Student: The target is shikimate kinase from Bacteroidota, with this sequence: MTASETHSKVPDVAAGRIFLIGFMGTGKSHWGKIWAARHHYEFIDLDDAVEQDEQRSVTEIFESRGEDYFRQKEAIMLRSLLKHEHVIVACGGGTACFFDNIIWMKNNGTVICLDAPPATILHNILTQENKRPLVKNLNEAELLFFIEQKLAERQPFYTQAHRTLQAQSLDALSLDTFIS

The starting minibinder is: MSRRSRRRRNRRMRRQFKRLIRRMMKNLAEFEKKDDDPREYRLLLRLLKRYSKNGDPRHLSELVDIFWDFLGRLLK

This is the structural model for those sequences.
């Protein structure tokens, strides 16, 4: 069992780090917490980790330092997660699209994209109004158009994931085949 | 798709996005005035106003990314 390598030495894909990517409204944080609890993994929301490190909300970071600064901090925070061996990370919607983040994630864990139809994303946005007033009275056709456009822009990065799961089919058992 | 079709689509997209952002800024301004704890709304409104006034395509792209990342946090 030791002739070529230790029998437990497998490419970093089997190292127990799972990076959840995908557009907003696909349930990355919701399902990530459920799966982490089921599999006794840590759960980390990448945006929350950046906020904790900066002692500022993401909105404050964008406002005071700009997007380039946030994306640099996001990339640094992402790479610091190498110290975790059994973790599910919920990434932001744009995380995979900047720098070489998607390549780094694929070399250091399993990348799973959660996918949902644009209409499902639109519905999730429009039903959030009870906590955030931002979406009140928006033109639904215009918002759907922008969801479709932004998703298409990000799709070349999302399709680089090792696996894609459909958000409408998720349950607590969905990662059982990826975590043995 | 032809070069001319891409230009028409891009101009349409920019116009529609600007309209959407103006509506969101109006919503934020209304709720900033009425909310007991308006801090996050105030910051977001300032951010959207700053970026929406600039005609530079680079700033519009940044605004789109900020918008989608912010909405992503709402759905978290």
């Amino acid at each position: 069992m030791t002739a070529s390598e230790t029998h437990s030495k497998v490419p970093d894909v089997a190292a127990g780090r799972i990076f959840l990517i995908g557009f907003m409204g696909t349930g990355k944080s919701h399902w990530g917490k459920i799966w982490a609890a089921r599999h006794h993994y840590e759960f980390i929301d990448l945006d929350d980790a950046v906020e904790q490190d900066e002692q500022r909300s993401v909105t404050e970071i964008f406002e005071s330092r700009g997007e380039d600064y946030f994306r640099q901090k996001e990339a640094i925070m992402l790479r610091s997660l190498l110290k975790h061996e059994h973790v599910i990370v919920a990434c932001g919607g744009g995380t995979a699209c900047f720098f070489d983040n998607i390549i780094w994630m694929k070399n250091n864990g399993t990348v799973i994209c959660l996918d949902a139809p644009p209409a499902t994303i639109l519905h999730n946005i429009l039903t959030q109004e009870n906590k955030r007033p931002l979406v009140k009275n928006l033109n639904e056709a215009e918002l759907l158009f922008f969801i479709e456009q932004k998703l298409a822009e990000r799709q070349p990065f999302y399709t680089q994931a090792h696996r894609t799961l459909q958000a409408q089919s998720l349950d607590a058992l969905s990662l059982d085949t990826f975590i043995s | 798709m032809s070069r001319r079709s891409r230009r028409r689509r891009n101009r349409r997209m920019r116009r529609q996005f600007k309209r959407l952002i103006r509506r969101m800024m109006k919503n934020l301004a209304e709720f900033e005035k009425k909310d007991d704890d308006p801090r996050e709304y105030r910051l977001l409104l300032r951010l959207l106003k700053r970026y929406s006034k600039n005609g530079d395509p680079r700033h519009l792209s940044e605004l789109v990314d900020i918008f989608w990342d912010f909405l992503g946090r709402l759905l978290k």

Every structure and outcome here is computed, and nothing rests on measured binding.

The first candidate swaps binder leucine 20 to phenylalanine and leucine 74 to tyrosine. Leu20, in helix 1, rests on target Leu138 and Phe146, while Leu74, in helix 3, makes a backbone hydrogen bond to target Gln128. Is it predicted to bind more tightly than its parent, the starting design?

Tutor: No, about as tightly, so the parent stays. Phe20 also reaches target Leu143, and Tyr74 lies against target Lys131 and Leu134. Together, the larger rings seem to bring no net benefit.

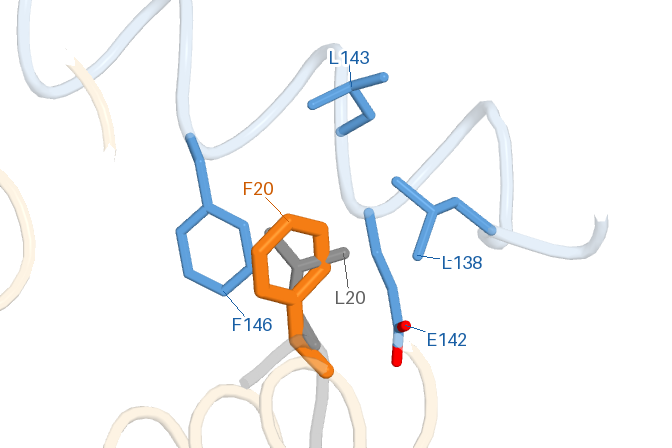
Leucine 20 to phenylalanine, with the old side chain gray, the new one orange, and target Leu138, Glu142, Leu143 and Phe146 blue. Here and below, any dashes link polar atoms that lie close in one sampled model; the discussion ignores those that don't recur across predictions.

Student: Binder Gln16 touches target Phe145 and Phe146, and binder Phe17 also meets Phe146. Where does swapping glutamine 16 to methionine and phenylalanine 17 to glutamine leave predicted binding?

Tutor: Level with the parent, so neither is kept. Met16 contacts target Glu142 and Phe145, and Gln17 stays on target Phe146. Both swaps could be neutral, or their effects could cancel.

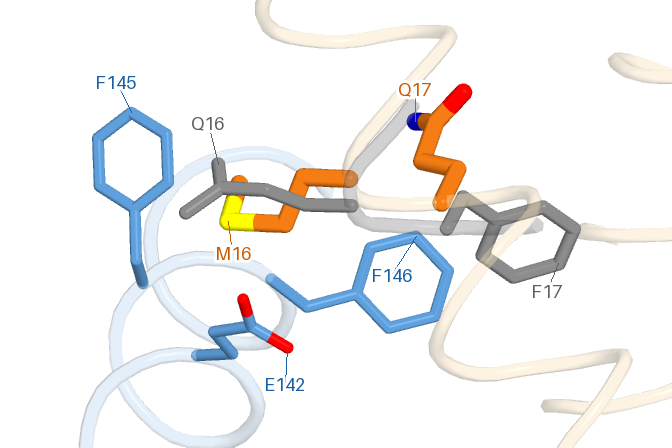
Glutamine 16 to methionine and phenylalanine 17 to glutamine, beside target Glu142, Phe145 and Phe146.

Student: Binder Leu47, in helix 2, touches target Phe62. Binder Asp65 forms salt bridges with target Lys150 and Arg154 but sits near the target's acidic Glu67 and Glu153. Is it true that leucine 47 to isoleucine with aspartate 65 to arginine would leave binding unaffected?

Tutor: Yes, essentially unaffected in the prediction, and the parent stays. Ile47 adds contact with target Glu63, and Arg65 pairs with target Glu67. The charge reversal probably just trades one favorable arrangement for another.

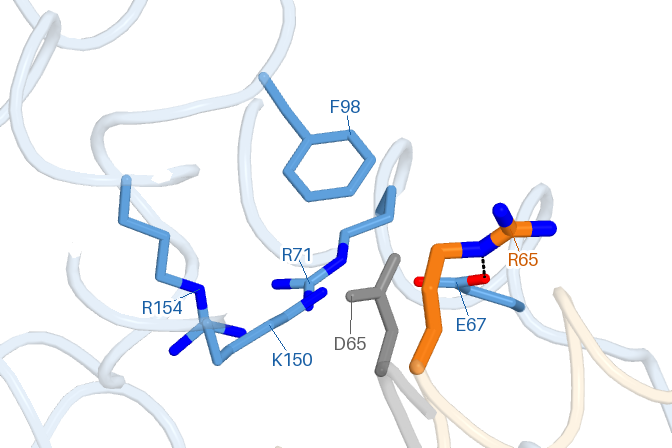
Aspartate 65 to arginine, among target Glu67, Arg71, Phe98, Lys150 and Arg154.

Student: Now glutamine 16 to methionine, beside the same target phenylalanines, comes with aspartate 36 to proline, in a binder loop with no stable target contact. Is this expected to bind more tightly?

Tutor: Yes, more tightly, and it becomes the parent. Met16 keeps target Phe145 and Phe146 and adds Glu142, while Pro36 makes no lasting contact. Methionine may suit the aromatic surface, and proline may stiffen the loop, but neither swap is isolated.

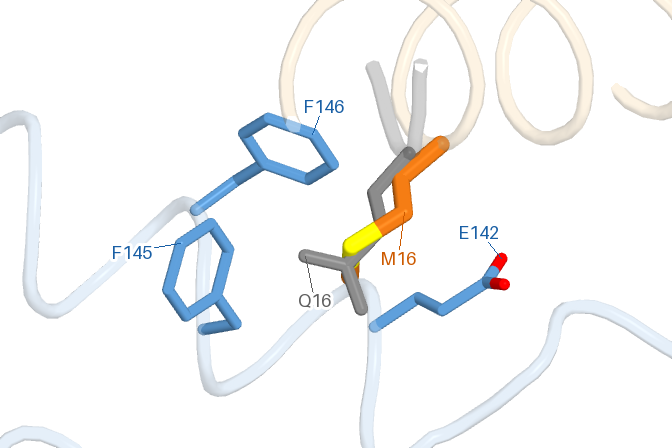
Glutamine 16 to methionine, against target Glu142, Phe145 and Phe146.

Student: Binder Phe17 touches target Phe146, and binder Arg39 pairs with target Glu60. Where does phenylalanine 17 to methionine with arginine 39 to proline stand?

Tutor: Behind the parent in predicted binding, so it is dropped. Met17 still meets target Phe146, but Pro39 loses the salt bridge, and binder Glu40 loses its hydrogen bonds to target Ser57 and Thr59. Proline may disturb this part of helix 2, though the missing ring could also matter.

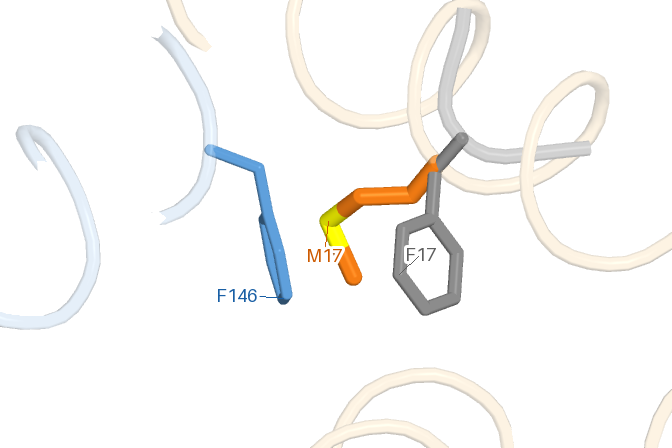
Phenylalanine 17 to methionine, next to target Phe146.

Student: Binder Trp68, in helix 3, sits against target Phe23, Met24, Leu143, Phe146, Ile147 and Lys150. Would tryptophan 68 to leucine leave binding unaffected?

Tutor: No, predicted binding rises, making this the parent. Leu68 retains target Phe23, Phe146, Ile147 and Lys150, and binder Arg23 gains a salt bridge to target Glu142. A smaller hydrophobic side chain may fit this largely nonpolar patch more comfortably.

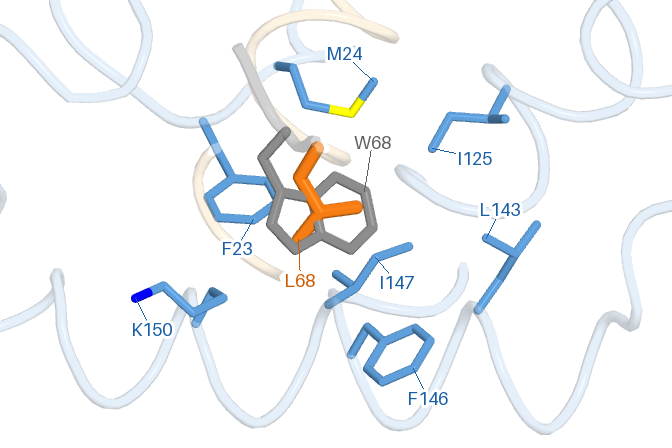
Tryptophan 68 to leucine, among target Phe23, Met24, Ile125, Leu143, Phe146, Ile147 and Lys150.

Student: Binder Tyr41 touches target Leu134 and hydrogen-bonds to its backbone, while binder Ser61 hydrogen-bonds to target Lys150 and Glu153. Does tyrosine 41 to leucine with serine 61 to histidine tighten modelled binding?

Tutor: No, it loosens it, and the parent stays. Leu41 still touches target Leu134 but has no hydroxyl to bond with, and His61 bonds only to target Glu153. Either polar loss could be responsible.

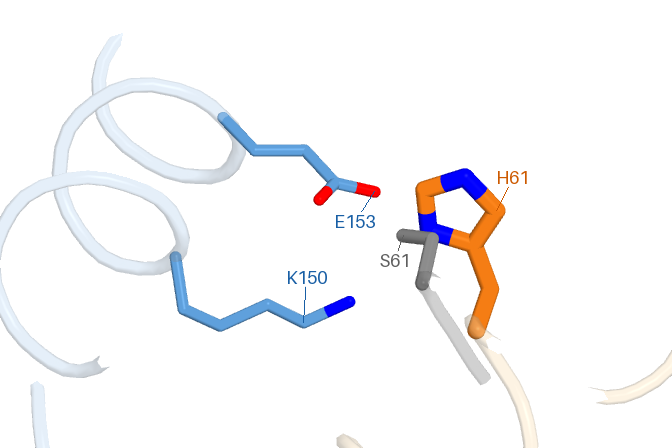
Serine 61 to histidine, near target Lys150 and Glu153.

Student: Binder Arg73 forms salt bridges with target Asp45, Asp47, Asp48 and Glu51 and leans on Val58. Where does arginine 73 to asparagine stand?

Tutor: Far behind the parent in predicted binding, so it is discarded. Asn73 only grazes target Asp47. A short, neutral side chain presumably can neither span this acidic cluster nor balance its charge.

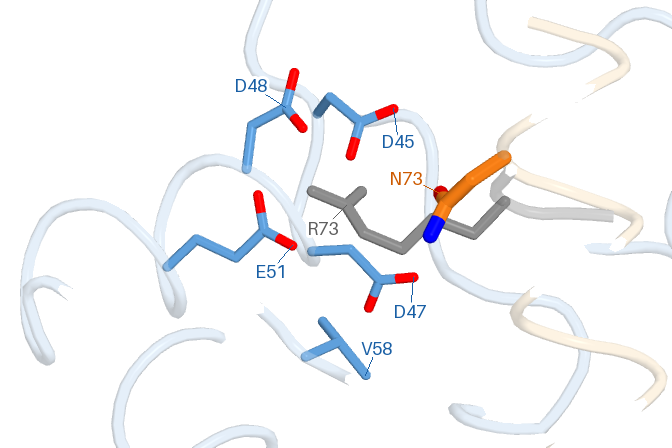
Arginine 73 to asparagine, facing target Asp45, Asp47, Asp48, Glu51 and Val58.

Student: Binder Leu47 contacts target Phe62, and the binder's terminal Lys76 touches target Ser29 and pairs with Asp45. Would leucine 47 to methionine with lysine 76 to tyrosine leave binding unaffected?

Tutor: Yes, computed binding is about the same, and neither is kept. The binder shifts, Met47 adds target Glu63, and Tyr76 just brushes target Ser29 and Lys33. The terminal salt bridge may be dispensable, or new contacts may offset its loss.

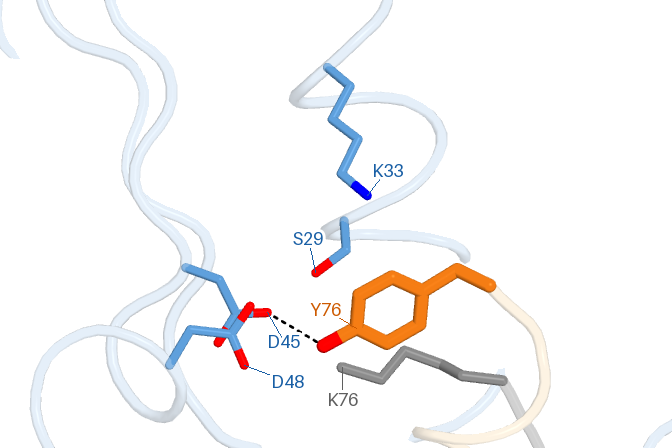
Lysine 76 to tyrosine, with the old binder laid onto the new pose, near target Ser29, Lys33, Asp45 and Asp48.

Student: Binder Asp69 bridges target Arg71 and Arg154. Is the aspartate 69 to threonine candidate predicted to bind more tightly?

Tutor: No, less tightly, so aspartate stays. Thr69 rests against target Phe62, which apparently cannot compensate for removing a negative charge beside those arginines.

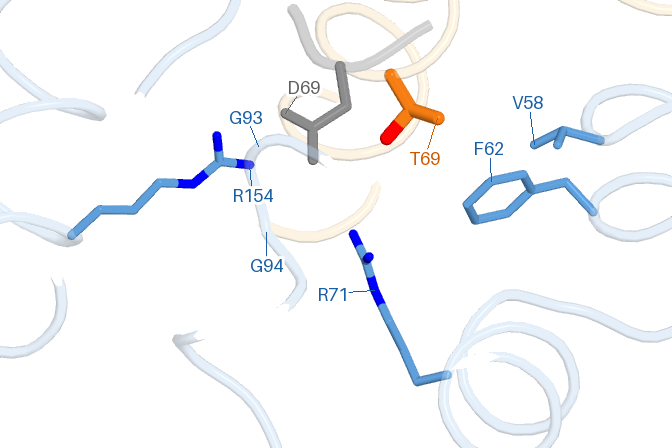
Aspartate 69 to threonine, among target Val58, Phe62, Arg71, Gly93, Gly94 and Arg154.

Student: Binder Phe17 and Leu74 lie on target Phe146 and Leu134, respectively. Where does phenylalanine 17 to glutamate with leucine 74 to glutamate stand?

Tutor: Far behind in modelled binding, leaving the parent unchanged. Glu17 remains against target Phe146, while Glu74 touches target Lys131 and makes a backbone hydrogen bond to Gln128. Placing charges by nonpolar surfaces is probably costly, though the blame cannot be divided.

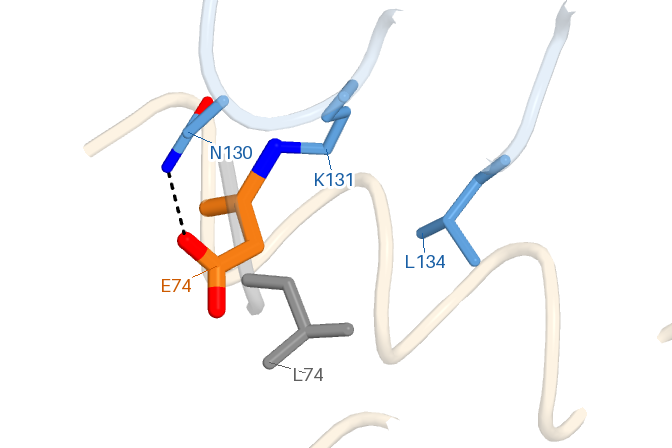
Leucine 74 to glutamate, beside target Asn130, Lys131 and Leu134.

Student: Binder Leu68 occupies the patch around target Phe23 and Phe146, and binder Leu75 contacts target Ile125, Gln128 and Val135. Would leucine 68 to tryptophan with leucine 75 to asparagine leave binding unaffected?

Tutor: No, predicted binding drops sharply, and both leucines stay. Trp68 now lies against target Met24, Gly25, Asn124 and Ile125, and Asn75 meets target Asn130. Restoring the less favored tryptophan while removing a hydrophobic contact may unseat helix 3.

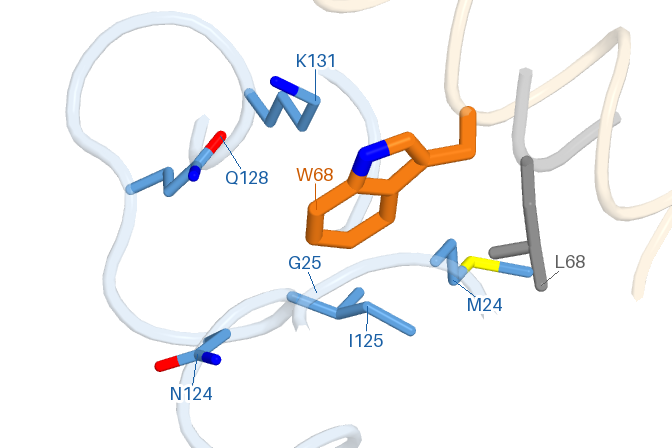
Leucine 68 to tryptophan, with the old binder laid onto the new pose, near target Met24, Gly25, Asn124, Ile125, Gln128 and Lys131.

Student: Binder Phe17 still meets target Phe146, and binder Arg73 faces the target's acidic cluster. Does phenylalanine 17 to glutamine with arginine 73 to methionine tighten predicted binding?

Tutor: No, it weakens it greatly, so both are dropped. Gln17 touches target Phe146, and Met73 keeps target Val58 without any salt bridges. As with asparagine, the lost charge at 73 is a likely cause, though Gln17 may contribute.

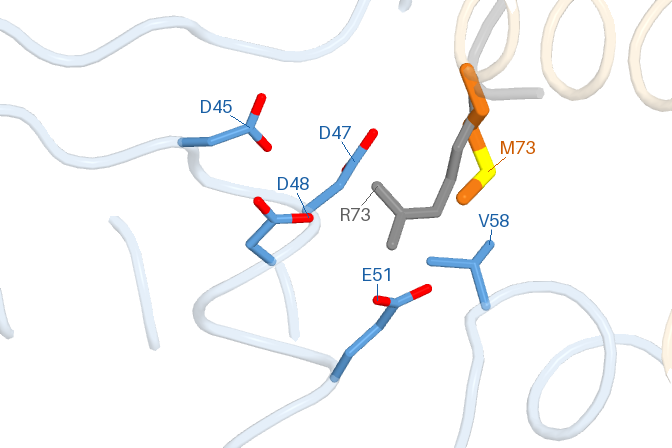
Arginine 73 to methionine, facing target Asp45, Asp47, Asp48, Glu51 and Val58.

Student: Binder Phe67, in helix 3, touches target Leu143. Where does phenylalanine 67 to histidine stand?

Tutor: Far behind the parent in computed binding, so phenylalanine stays. His67 only skims target Leu134. The lost contact hardly explains so large a drop; perhaps the nonpolar ring also supports the binder's own fold.

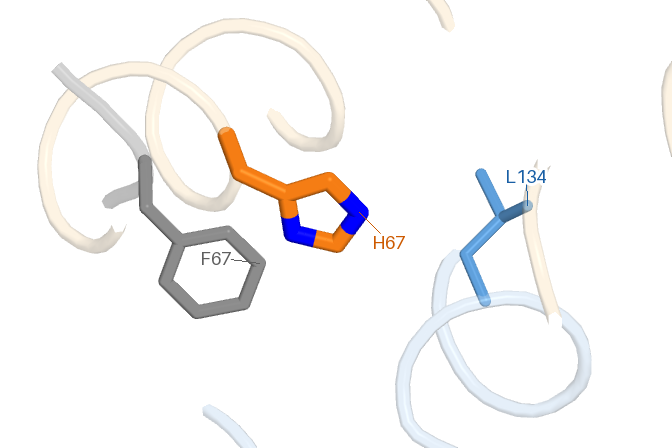
Phenylalanine 67 to histidine, with the old binder laid onto the new pose, near target Leu134.

Student: Binder Asn27, in helix 1, hydrogen-bonds to target Asn137 and the backbone of Leu134. Binder Leu75 touches target Ile125, Gln128 and Val135. Would asparagine 27 to alanine with leucine 75 to methionine leave binding unaffected?

Tutor: No, binding is predicted to rise, and this becomes the parent. Ala27 sits on target Leu134, Met75 lies along target Gln128 and Lys131, and binder Phe17 gains target Phe145 and Gln149. Improved packing may outweigh the lost hydrogen bonds, but neither swap can take the credit alone.

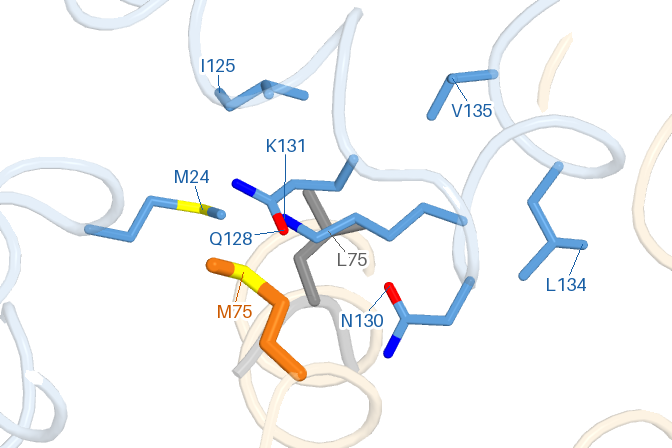
Leucine 75 to methionine, among target Met24, Ile125, Gln128, Asn130, Lys131, Leu134 and Val135.

Student: With binder Phe17 now against target Phe145, Phe146 and Gln149, is phenylalanine 17 to glutamine alone expected to tighten binding?

Tutor: No, predicted binding is much weaker, and the ring stays. Gln17 scarcely reaches target Phe146, suggesting that aromatic packing matters here. This swap showed no net cost earlier alongside Met16, perhaps because methionine compensated or the ring was then less engaged.

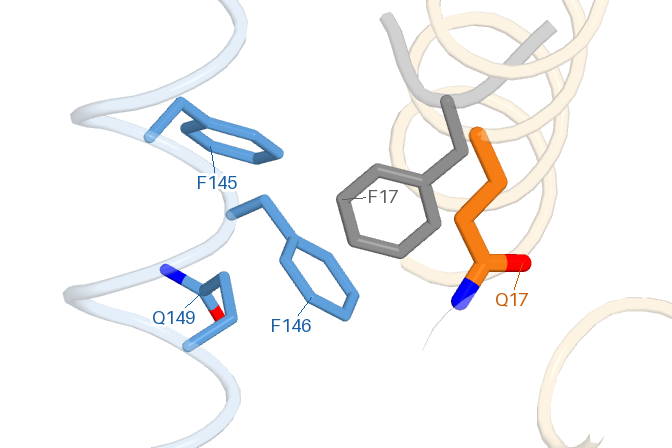
Phenylalanine 17 to glutamine, beside target Phe145, Phe146 and Gln149.

Student: Binder Glu30 grazes target Asn137, and binder Leu43 rests on target Glu60 and Glu63. Where does glutamate 30 to alanine with leucine 43 to alanine stand?

Tutor: Far behind the parent in predicted binding, so neither is kept. Ala30 has no stable target contact, while Ala43 touches target Thr59, Glu60 and Glu63. These contacts do not explain the drop, though binder Phe17 losing target Phe145 and Gln149 suggests a wider rearrangement.

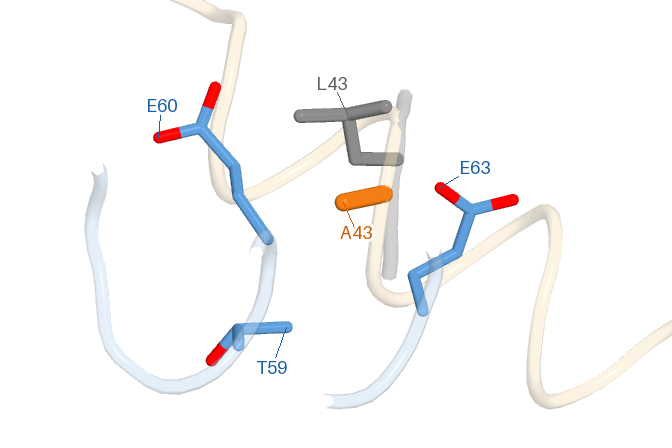
Leucine 43 to alanine, against target Thr59, Glu60 and Glu63.

Student: Which design comes out best overall?

Tutor: The one carrying Met16, Ala27, Pro36, Leu68 and Met75. Its predicted binding is far better than the start's, and its interface is modelled with confidence. Its sequence is: MSRRSRRRRNRRMRRMFKRLIRRMMKALAEFEKKDPDPREYRLLLRLLKRYSKNGDPRHLSELVDIFLDFLGRLMK

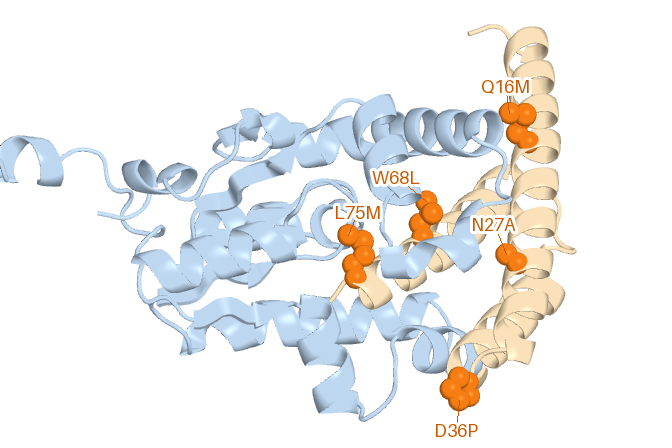
The final complex, with the target pale blue, the binder pale orange and the side chains that differ from the start as orange spheres.

Student: What does this target want from a binder?

Tutor: The predictions favor nonpolar side chains against target Leu143, Phe145 and Phe146: phenylalanine at binder positions 17 and 67, and leucine rather than tryptophan at 68. They also favor matched charges, with binder Arg73 facing the acidic cluster around target Glu51, and binder Asp69 near target Arg71 and Arg154, although that aspartate's salt bridges do not appear in the final model. Binder Met16 with Pro36, and Ala27 with Met75, are supported only as pairs.

The predictions argue against polar replacements at binder positions 17 and 67 and against removing the charge at 69 or 73. Less certainly, since those swaps came in pairs, they favor keeping binder Arg39, the hydrogen-bonding side chains at 41 and 61, Glu30 with Leu43, and nonpolar residues at 74 and 75.